Mutations in a minibinder against an Enterococcus acyl carrier protein

The target was acyl carrier protein from Enterococcus.

Target sequence: MYKYKKIFIENLQLPEGFEEFSSLTIENTSNWDSLAQITLISDIETEFDIELETEDILLLNSFNAGIEILKEKGVYIE

Starting binder sequence: NENEEEEELVEKLFEVLRKFMSQLYDYLDKREEKEENEEESEEIEELKRKLIEIFRKFAIVRMDARHDRDVLEGLEEIFRELIELVREIRRNQ

Structure prediction before any mutation:
Amino acid sequence: MYKYKKIFIENLQLPEGFEEFSSLTIENTSNWDSLAQITLISDIETEFDIELETEDILLLNSFNAGIEILKEKGVYIE
Amino acid sequence: NENEEEEELVEKLFEVLRKFMSQLYDYLDKREEKEENEEESEEIEELKRKLIEIFRKFAIVRMDARHDRDVLEGLEEIFRELIELVREIRRNQ
């Protein structure tokens, strides 16, 4: 969980001490643009040693959605 | 209405991938403008050339999509090439 949260902090430029991860969505986070999206994907793949599919790009629209995608790939965080 | 849903998925993926390439190019272009080191500037130019080559492959996939149903495989290849380019960009930082 710590590494997953760090990926979001770094790529979305979240402040230190940010804690509302479960509320993060593309729609409510202005720094979550296309550049952030592809760098998030790259970091998630590298950190958890997985390959996301193109459909996962469209599904990765929130912090919690990424947890579900990872679960589908057999990666359980928390 | 299976064909309409698949076409909509394909169009969403084309738009997302186009935005990835556009934003990566803008990022590299801005980084090159600020770079004073000749060797570093040449490395950025090489990354830009790789991105342009990915864009050419993307354009071919988009053109073939009007005549072929196997577009998703082509999009997956473009996605993989973009991810690998992002990893290369990150290594240069």

All structures and binding outcomes here were computed, and none was checked by experiment.

The first design, with lysine in place of the binder's Arg90, was predicted to outperform the starting sequence. The arginine, on helix 3, had formed a salt bridge with the target's Asp43. Lysine kept that bridge, added a hydrogen bond to the target's Asn11 and lay against its Thr39, so the slimmer positive side chain seemed the better fit. This became the working design.

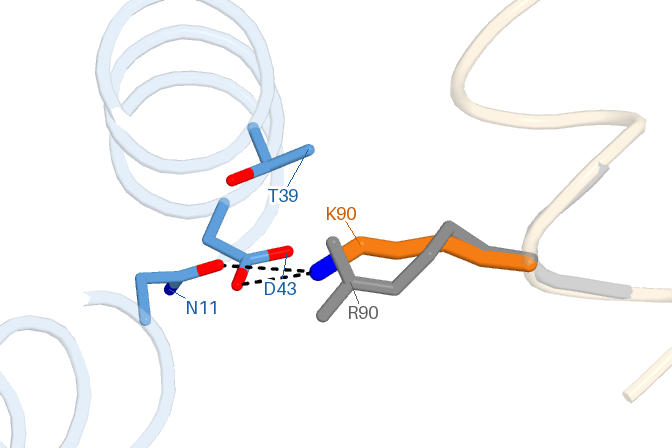
Lysine in place of Arg90 beside target Asn11, Thr39 and Asp43, with the old side chain gray, the new one orange and target residues blue. Here and below, any dashes link polar atoms that lie close in one sampled model; the text counts only contacts that most of the models share.

Against the working design, valine in place of Gln23 likely lost on predicted binding by a wide margin. The glutamine, on helix 1, had touched the target's Ser34 and Leu35 and hydrogen-bonded to the Leu35 backbone. The mutant could not be placed reliably. Valine branches close to the backbone and suits helices poorly, either of which may have mattered.

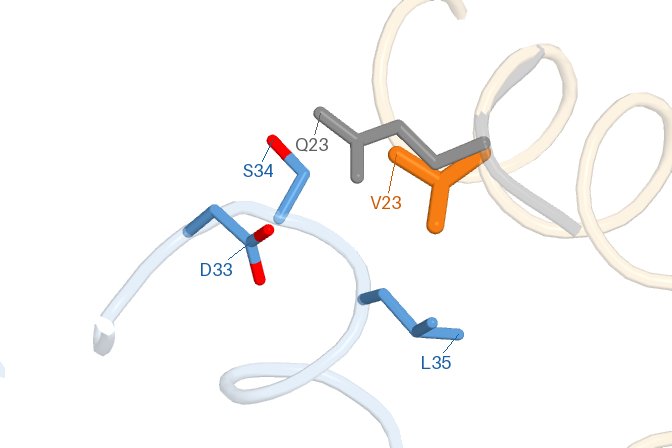
Valine in place of Gln23, overlaid on the earlier pose near target Asp33, Ser34 and Leu35.

With asparagine in place of Leu75 and tyrosine in place of Phe79, modelled binding was sharply reduced, and no dependable complex emerged. On helix 3, Leu75 had only grazed the target's Thr54, whereas Phe79 had rested against its Ile41, Thr54 and Ile57. A hydroxyl might be unwelcome on that largely hydrophobic patch, but losing the leucine could also have unsettled the binder.

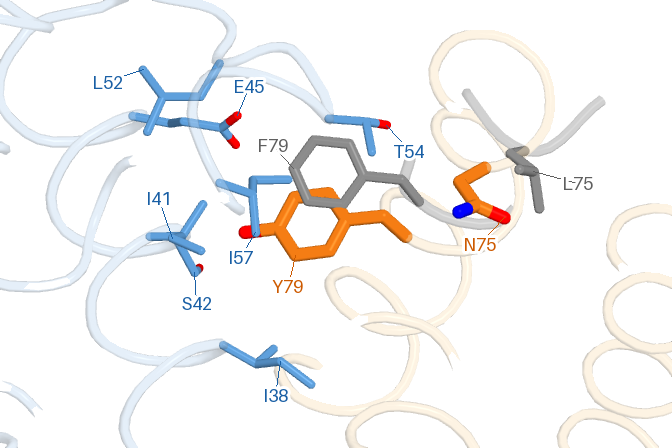
Asparagine and tyrosine in place of Leu75 and Phe79, with target Ile41, Thr54 and Ile57.

On the next prediction, phenylalanine in place of Leu9 and tyrosine in place of Phe20 would make binding about the same. Both sat on helix 1. The ring at 9 extended the leucine's contact with the target's Glu55 to Thr54 and Leu58. Tyrosine kept Phe20's contacts with the target's Ser34, Gln37 and Ile38 but lost Ile57. The added bulk brought no net benefit, and neither mutation was kept.

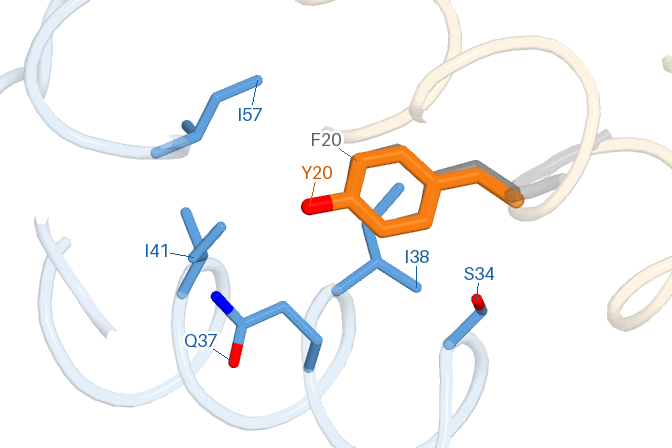
Tyrosine in place of Phe20, with target Ser34, Gln37, Ile38 and Ile57.

A design with glutamine in place of Phe20 and phenylalanine in place of Tyr27 was predicted to underperform the working design. Farther along helix 1, the new ring met the target's Leu35 just as the tyrosine had. Glutamine still reached the target's Ser34 and Ile38 but lost Gln37 and Ile57. It gave up aromatic surface without gaining a hydrogen bond, a plausible cause, though the mutations were not separated.

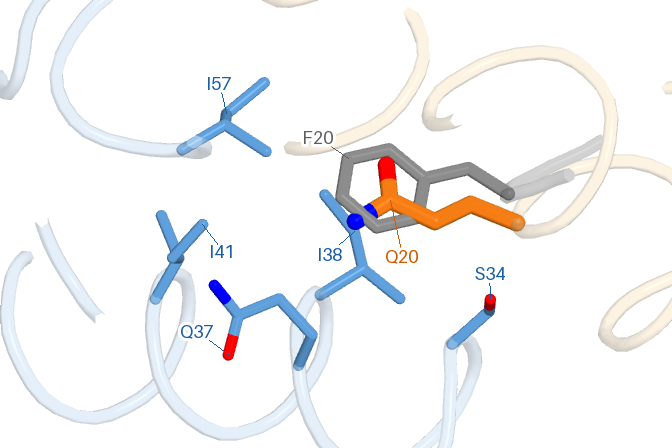
Glutamine in place of Phe20, with target Ser34, Gln37, Ile38 and Ile57.

Leucine in place of Phe79 likely lost heavily on computed binding, and left no credible binding mode. This time the mutation stood alone. Since leucine is also hydrophobic, the patch formed by the target's Ile41, Thr54 and Ile57 apparently needed the size or flat shape of the phenyl ring.

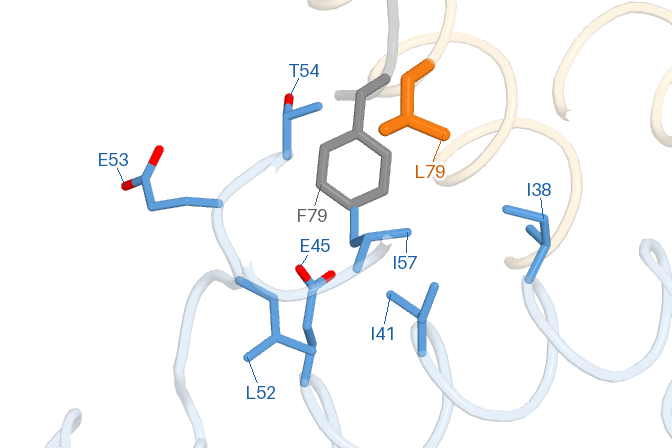
Leucine in place of Phe79, with target Ile41, Thr54 and Ile57.

After leucine was put in place of Lys90, predicted binding fell steeply, and the binder's position became uncertain. Leucine could supply neither the salt bridge to the target's Asp43 nor the hydrogen bond to its Asn11. Both arginine and lysine had supported a complex, suggesting that positive charge mattered here.

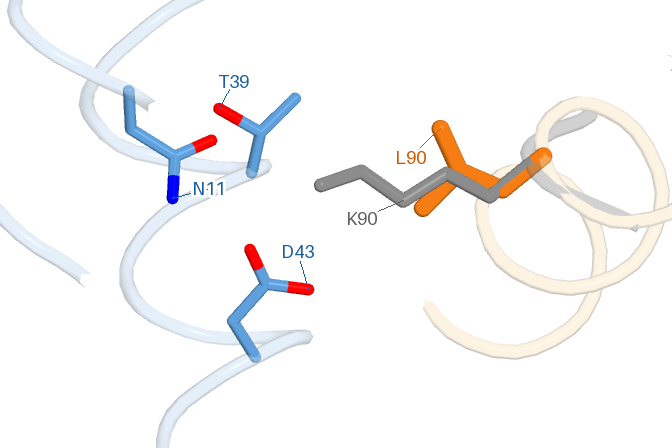
Leucine in place of Lys90, overlaid on the earlier pose near target Asn11, Thr39 and Asp43.

As modelled, methionine in place of Leu24 and glutamate in place of Arg87 would make binding far weaker, with no trustworthy arrangement of the chains. Leu24, on helix 1, had lain against the target's Leu35 and Ile38, while Arg87, on helix 3, had formed a salt bridge with its Glu45. Turning that attraction into repulsion was the obvious suspect, although the methionine may have contributed.

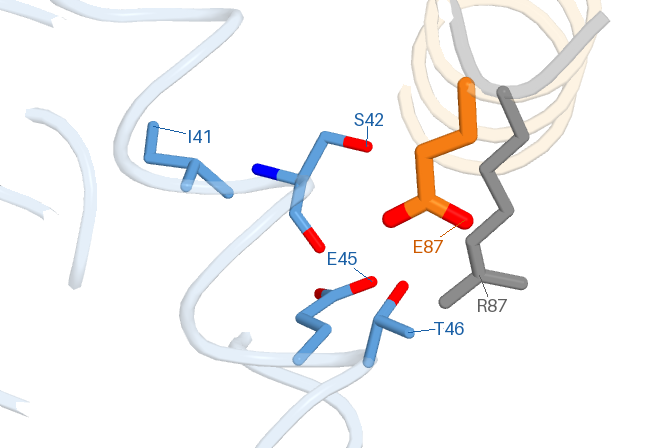
Glutamate in place of Arg87, overlaid on the earlier pose near target Ser42, Glu45 and Thr46.

Glycine in place of Lys19, together with lysine in place of Arg87, was predicted to outperform the working design. Position 19, on helix 1, only brushed the target's Ser34 before and after, and Lys87 preserved the bridge to its Glu45. Elsewhere, the binder's Lys90 settled against the target's Asp43, but its Ile83 lost touch with the target's Ser42 and its Glu84 came near the like-charged Glu45. These mixed shifts did not clearly explain the gain. Both mutations were carried forward.

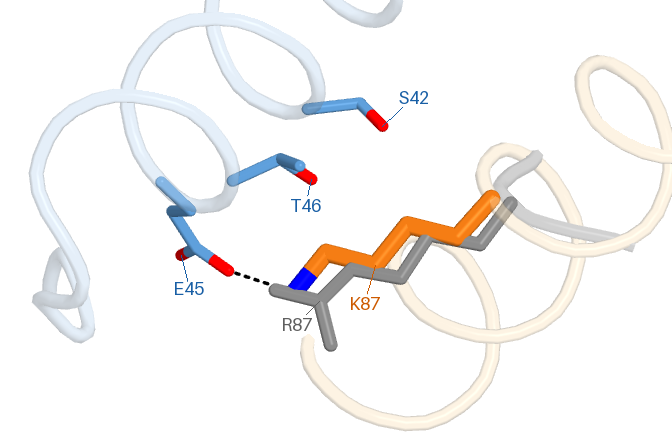
Lysine in place of Arg87, with target Ser42, Glu45 and Thr46.

Against this new working design, isoleucine in place of Glu76 and serine in place of Arg80 likely lost badly on predicted binding. No convincing complex was found. On helix 3, Glu76 had touched the target's Thr54, while Arg80 had bridged to its Glu45, contacted Glu51 and hydrogen-bonded to the Leu52 backbone. Serine lacks the charge and reach to do that, making it the likelier culprit.

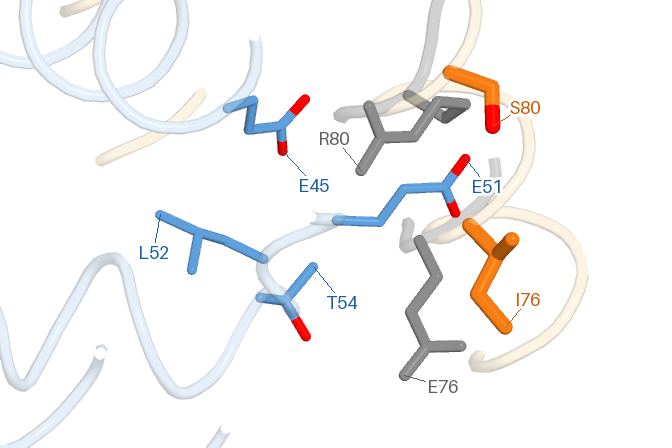
Isoleucine and serine in place of Glu76 and Arg80, overlaid on the earlier pose near target Glu45, Glu51, Leu52 and Thr54.

With proline in place of Phe20 and histidine in place of Glu76, computed binding was reduced. Histidine gained a hydrogen bond to the target's Thr54. Proline met the target's Ser34, Leu35 and Ile38 but gave up Gln37 and Ile57, and the binder's Gln23 and Tyr27 lost their respective contacts with Ser34 and Leu35. Proline may have distorted helix 1, though its effect was not isolated.

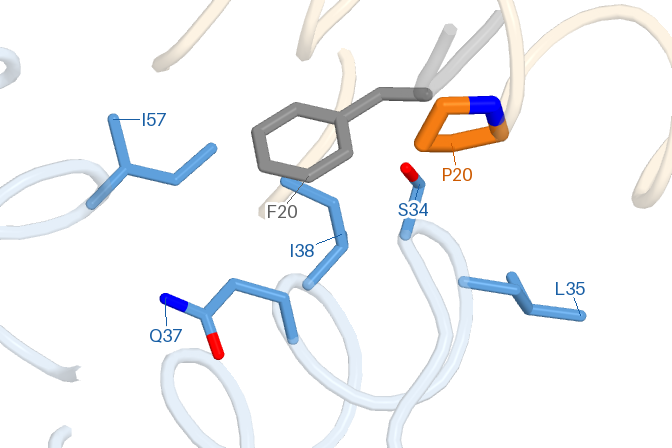
Proline in place of Phe20, with target Ser34, Leu35, Gln37, Ile38 and Ile57.

By prediction, tryptophan in place of Phe20 would make binding weaker. It retained all of the phenylalanine's partners and also reached the target's Ile41, so the contacts alone did not account for the decline. Perhaps the larger ring fitted awkwardly between the two proteins.

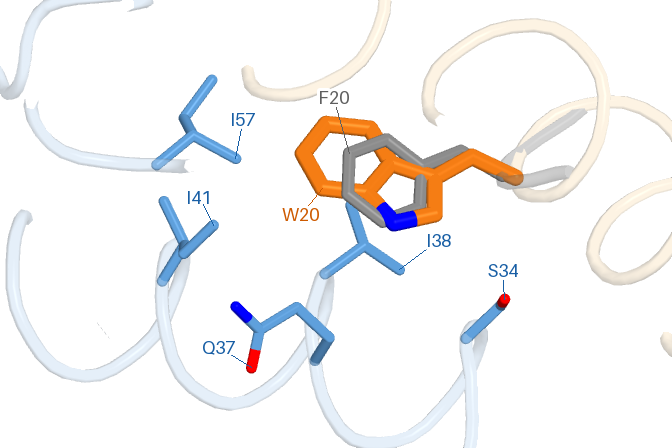
Tryptophan in place of Phe20, with target Ser34, Gln37, Ile38, Ile41 and Ile57.

The design with asparagine in place of Phe20 and alanine in place of Gln23 was predicted to outperform the working design. Asparagine hydrogen-bonded to the target's Ser34 backbone and to Gln37 while still touching Ile38. Alanine stayed against the target's Ser34 and Leu35 without the glutamine's hydrogen bond, so losing that bond was probably not the whole trouble with valine. The binder's Val16 now met the target's Ile57 and Leu58, although its Phe79 lost Ile57 and its Lys12 and Glu76 lost contacts too. The short amide seemed to find polar partners that glutamine at 20 had missed, but the credit belonged to the pair, and both were kept.

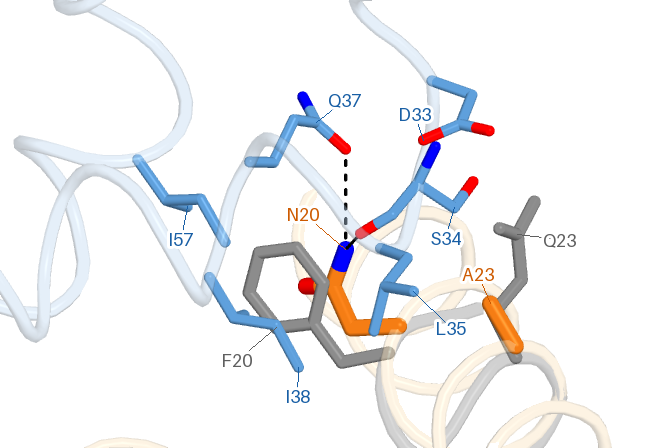
Asparagine and alanine in place of Phe20 and Gln23, with target Ser34, Leu35, Gln37 and Ile38.

Arginine in place of Phe79 and glutamine in place of Lys90 likely lost by a long way on modelled binding, leaving the complex undefined. The ring, by then against the target's Ile41, Glu53 and Thr54, gave way to a flexible charged chain, while glutamine removed the charge facing the target's Asp43. Given the earlier single mutations, either might have sufficed.

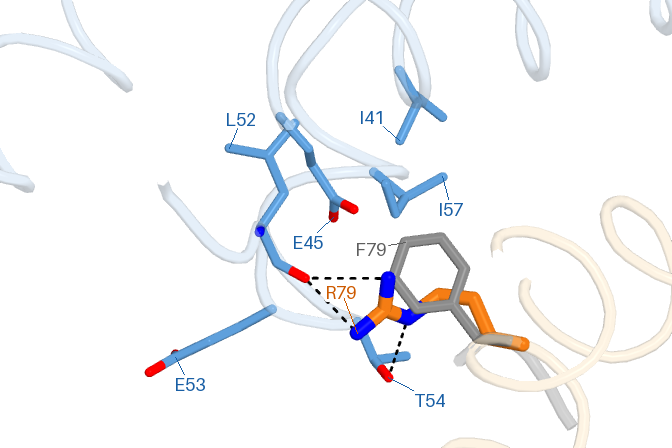
Arginine in place of Phe79, with target Ile41, Glu53 and Thr54.

Predicted binding was reduced with serine in place of Asn1 and tryptophan in place of Asn20. Position 1, in the terminal loop, had no persistent target contact in either form. Tryptophan hydrogen-bonded to the target's Gln37 and reached Ile41 and Ile57, but the bond to the Ser34 backbone vanished, as did the contacts of the binder's Val16 with Ile57 and Leu58. The ring probably displaced more useful interactions than it supplied.

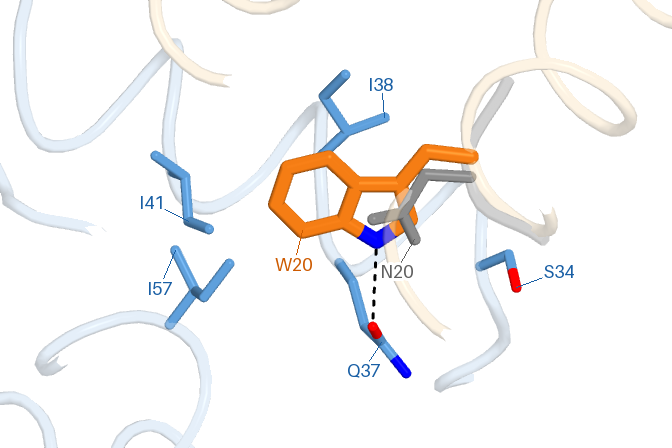
Tryptophan in place of Asn20, with target Ser34, Gln37, Ile38, Ile41 and Ile57.

According to the model, phenylalanine in place of Leu9 with tryptophan in place of Asn20 would make binding weaker than in the working design. Phe9 again spread over the target's Thr54, Glu55 and Leu58, and tryptophan made the same exchange as before. The binder's Val16 lost the same partners, its Leu13 lost the target's Leu58, and its Glu76 approached the target's negatively charged Glu55. Once more, larger rings appeared to gain contacts at their neighbors' expense.

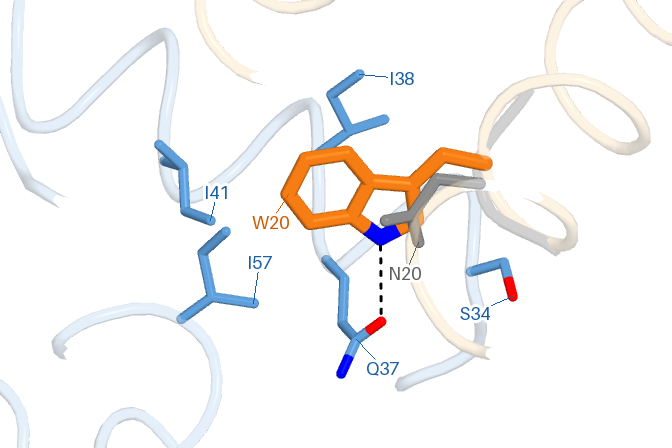
Tryptophan in place of Asn20, shown against target Ser34, Gln37, Ile38 and Ile57.

Asparagine in place of Leu17 with tyrosine in place of Lys90 was predicted to underperform the working design severely, and yielded no reliable placement. Leu17, on helix 1, had only skimmed the target's Thr54, though it may have supported the binder's fold. Tyrosine could not form the salt bridge to the target's Asp43, consistent with the other uncharged residues tried at 90.

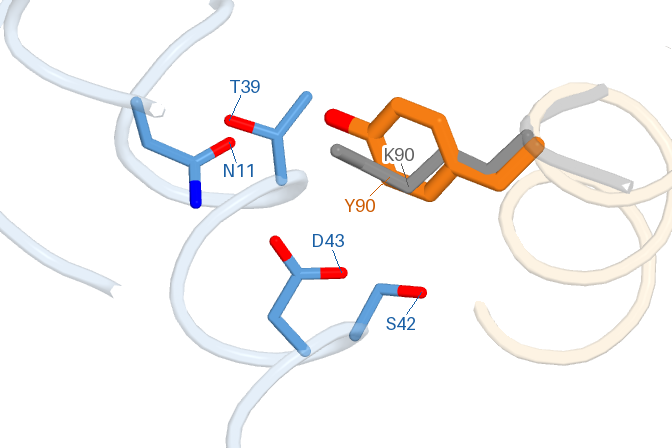
Tyrosine in place of Lys90, overlaid on the earlier pose near target Asn11, Thr39 and Asp43.

The best design overall was the one that introduced Asn20 and Ala23 while carrying Gly19, Lys87 and Lys90. Its predicted binding was far better than that of the start, and its interface was modelled with confidence.

Final binder sequence: NENEEEEELVEKLFEVLRGNMSALYDYLDKREEKEENEEESEEIEELKRKLIEIFRKFAIVRMDARHDRDVLEGLEEIFRELIELVKEIKRNQ

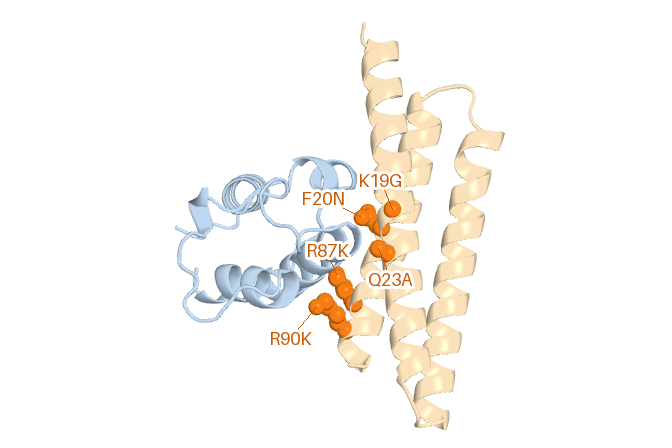
The whole final complex, with the target pale blue, the binder pale orange and side chains that differ from the start as orange spheres.

For this target, the predictions favored positive side chains along binder helix 3: Arg80 and Lys87 facing the target's Glu45, and Lys90 facing its Asp43 and Asn11. They also favored phenylalanine at 79, against the target's Ile41 and Thr54. The binder's Leu24, Tyr27, Leu82, Ile83 and Val86 covered the hydrophobic surface around the target's Leu35 and Ile38, and its Leu13 and Val16 covered that around Ile57 and Leu58, though none of these was varied alone. Near the target's Ser34 and Gln37, the preferred combination was a short hydrogen-bonding asparagine at 20 with a small alanine at 23. The predictions argued against tryptophan at 20, valine at 23, replacing Phe79 and losing the charge at 90, and, less directly, against proline at 20 or losing the positive charge at 80 or 87.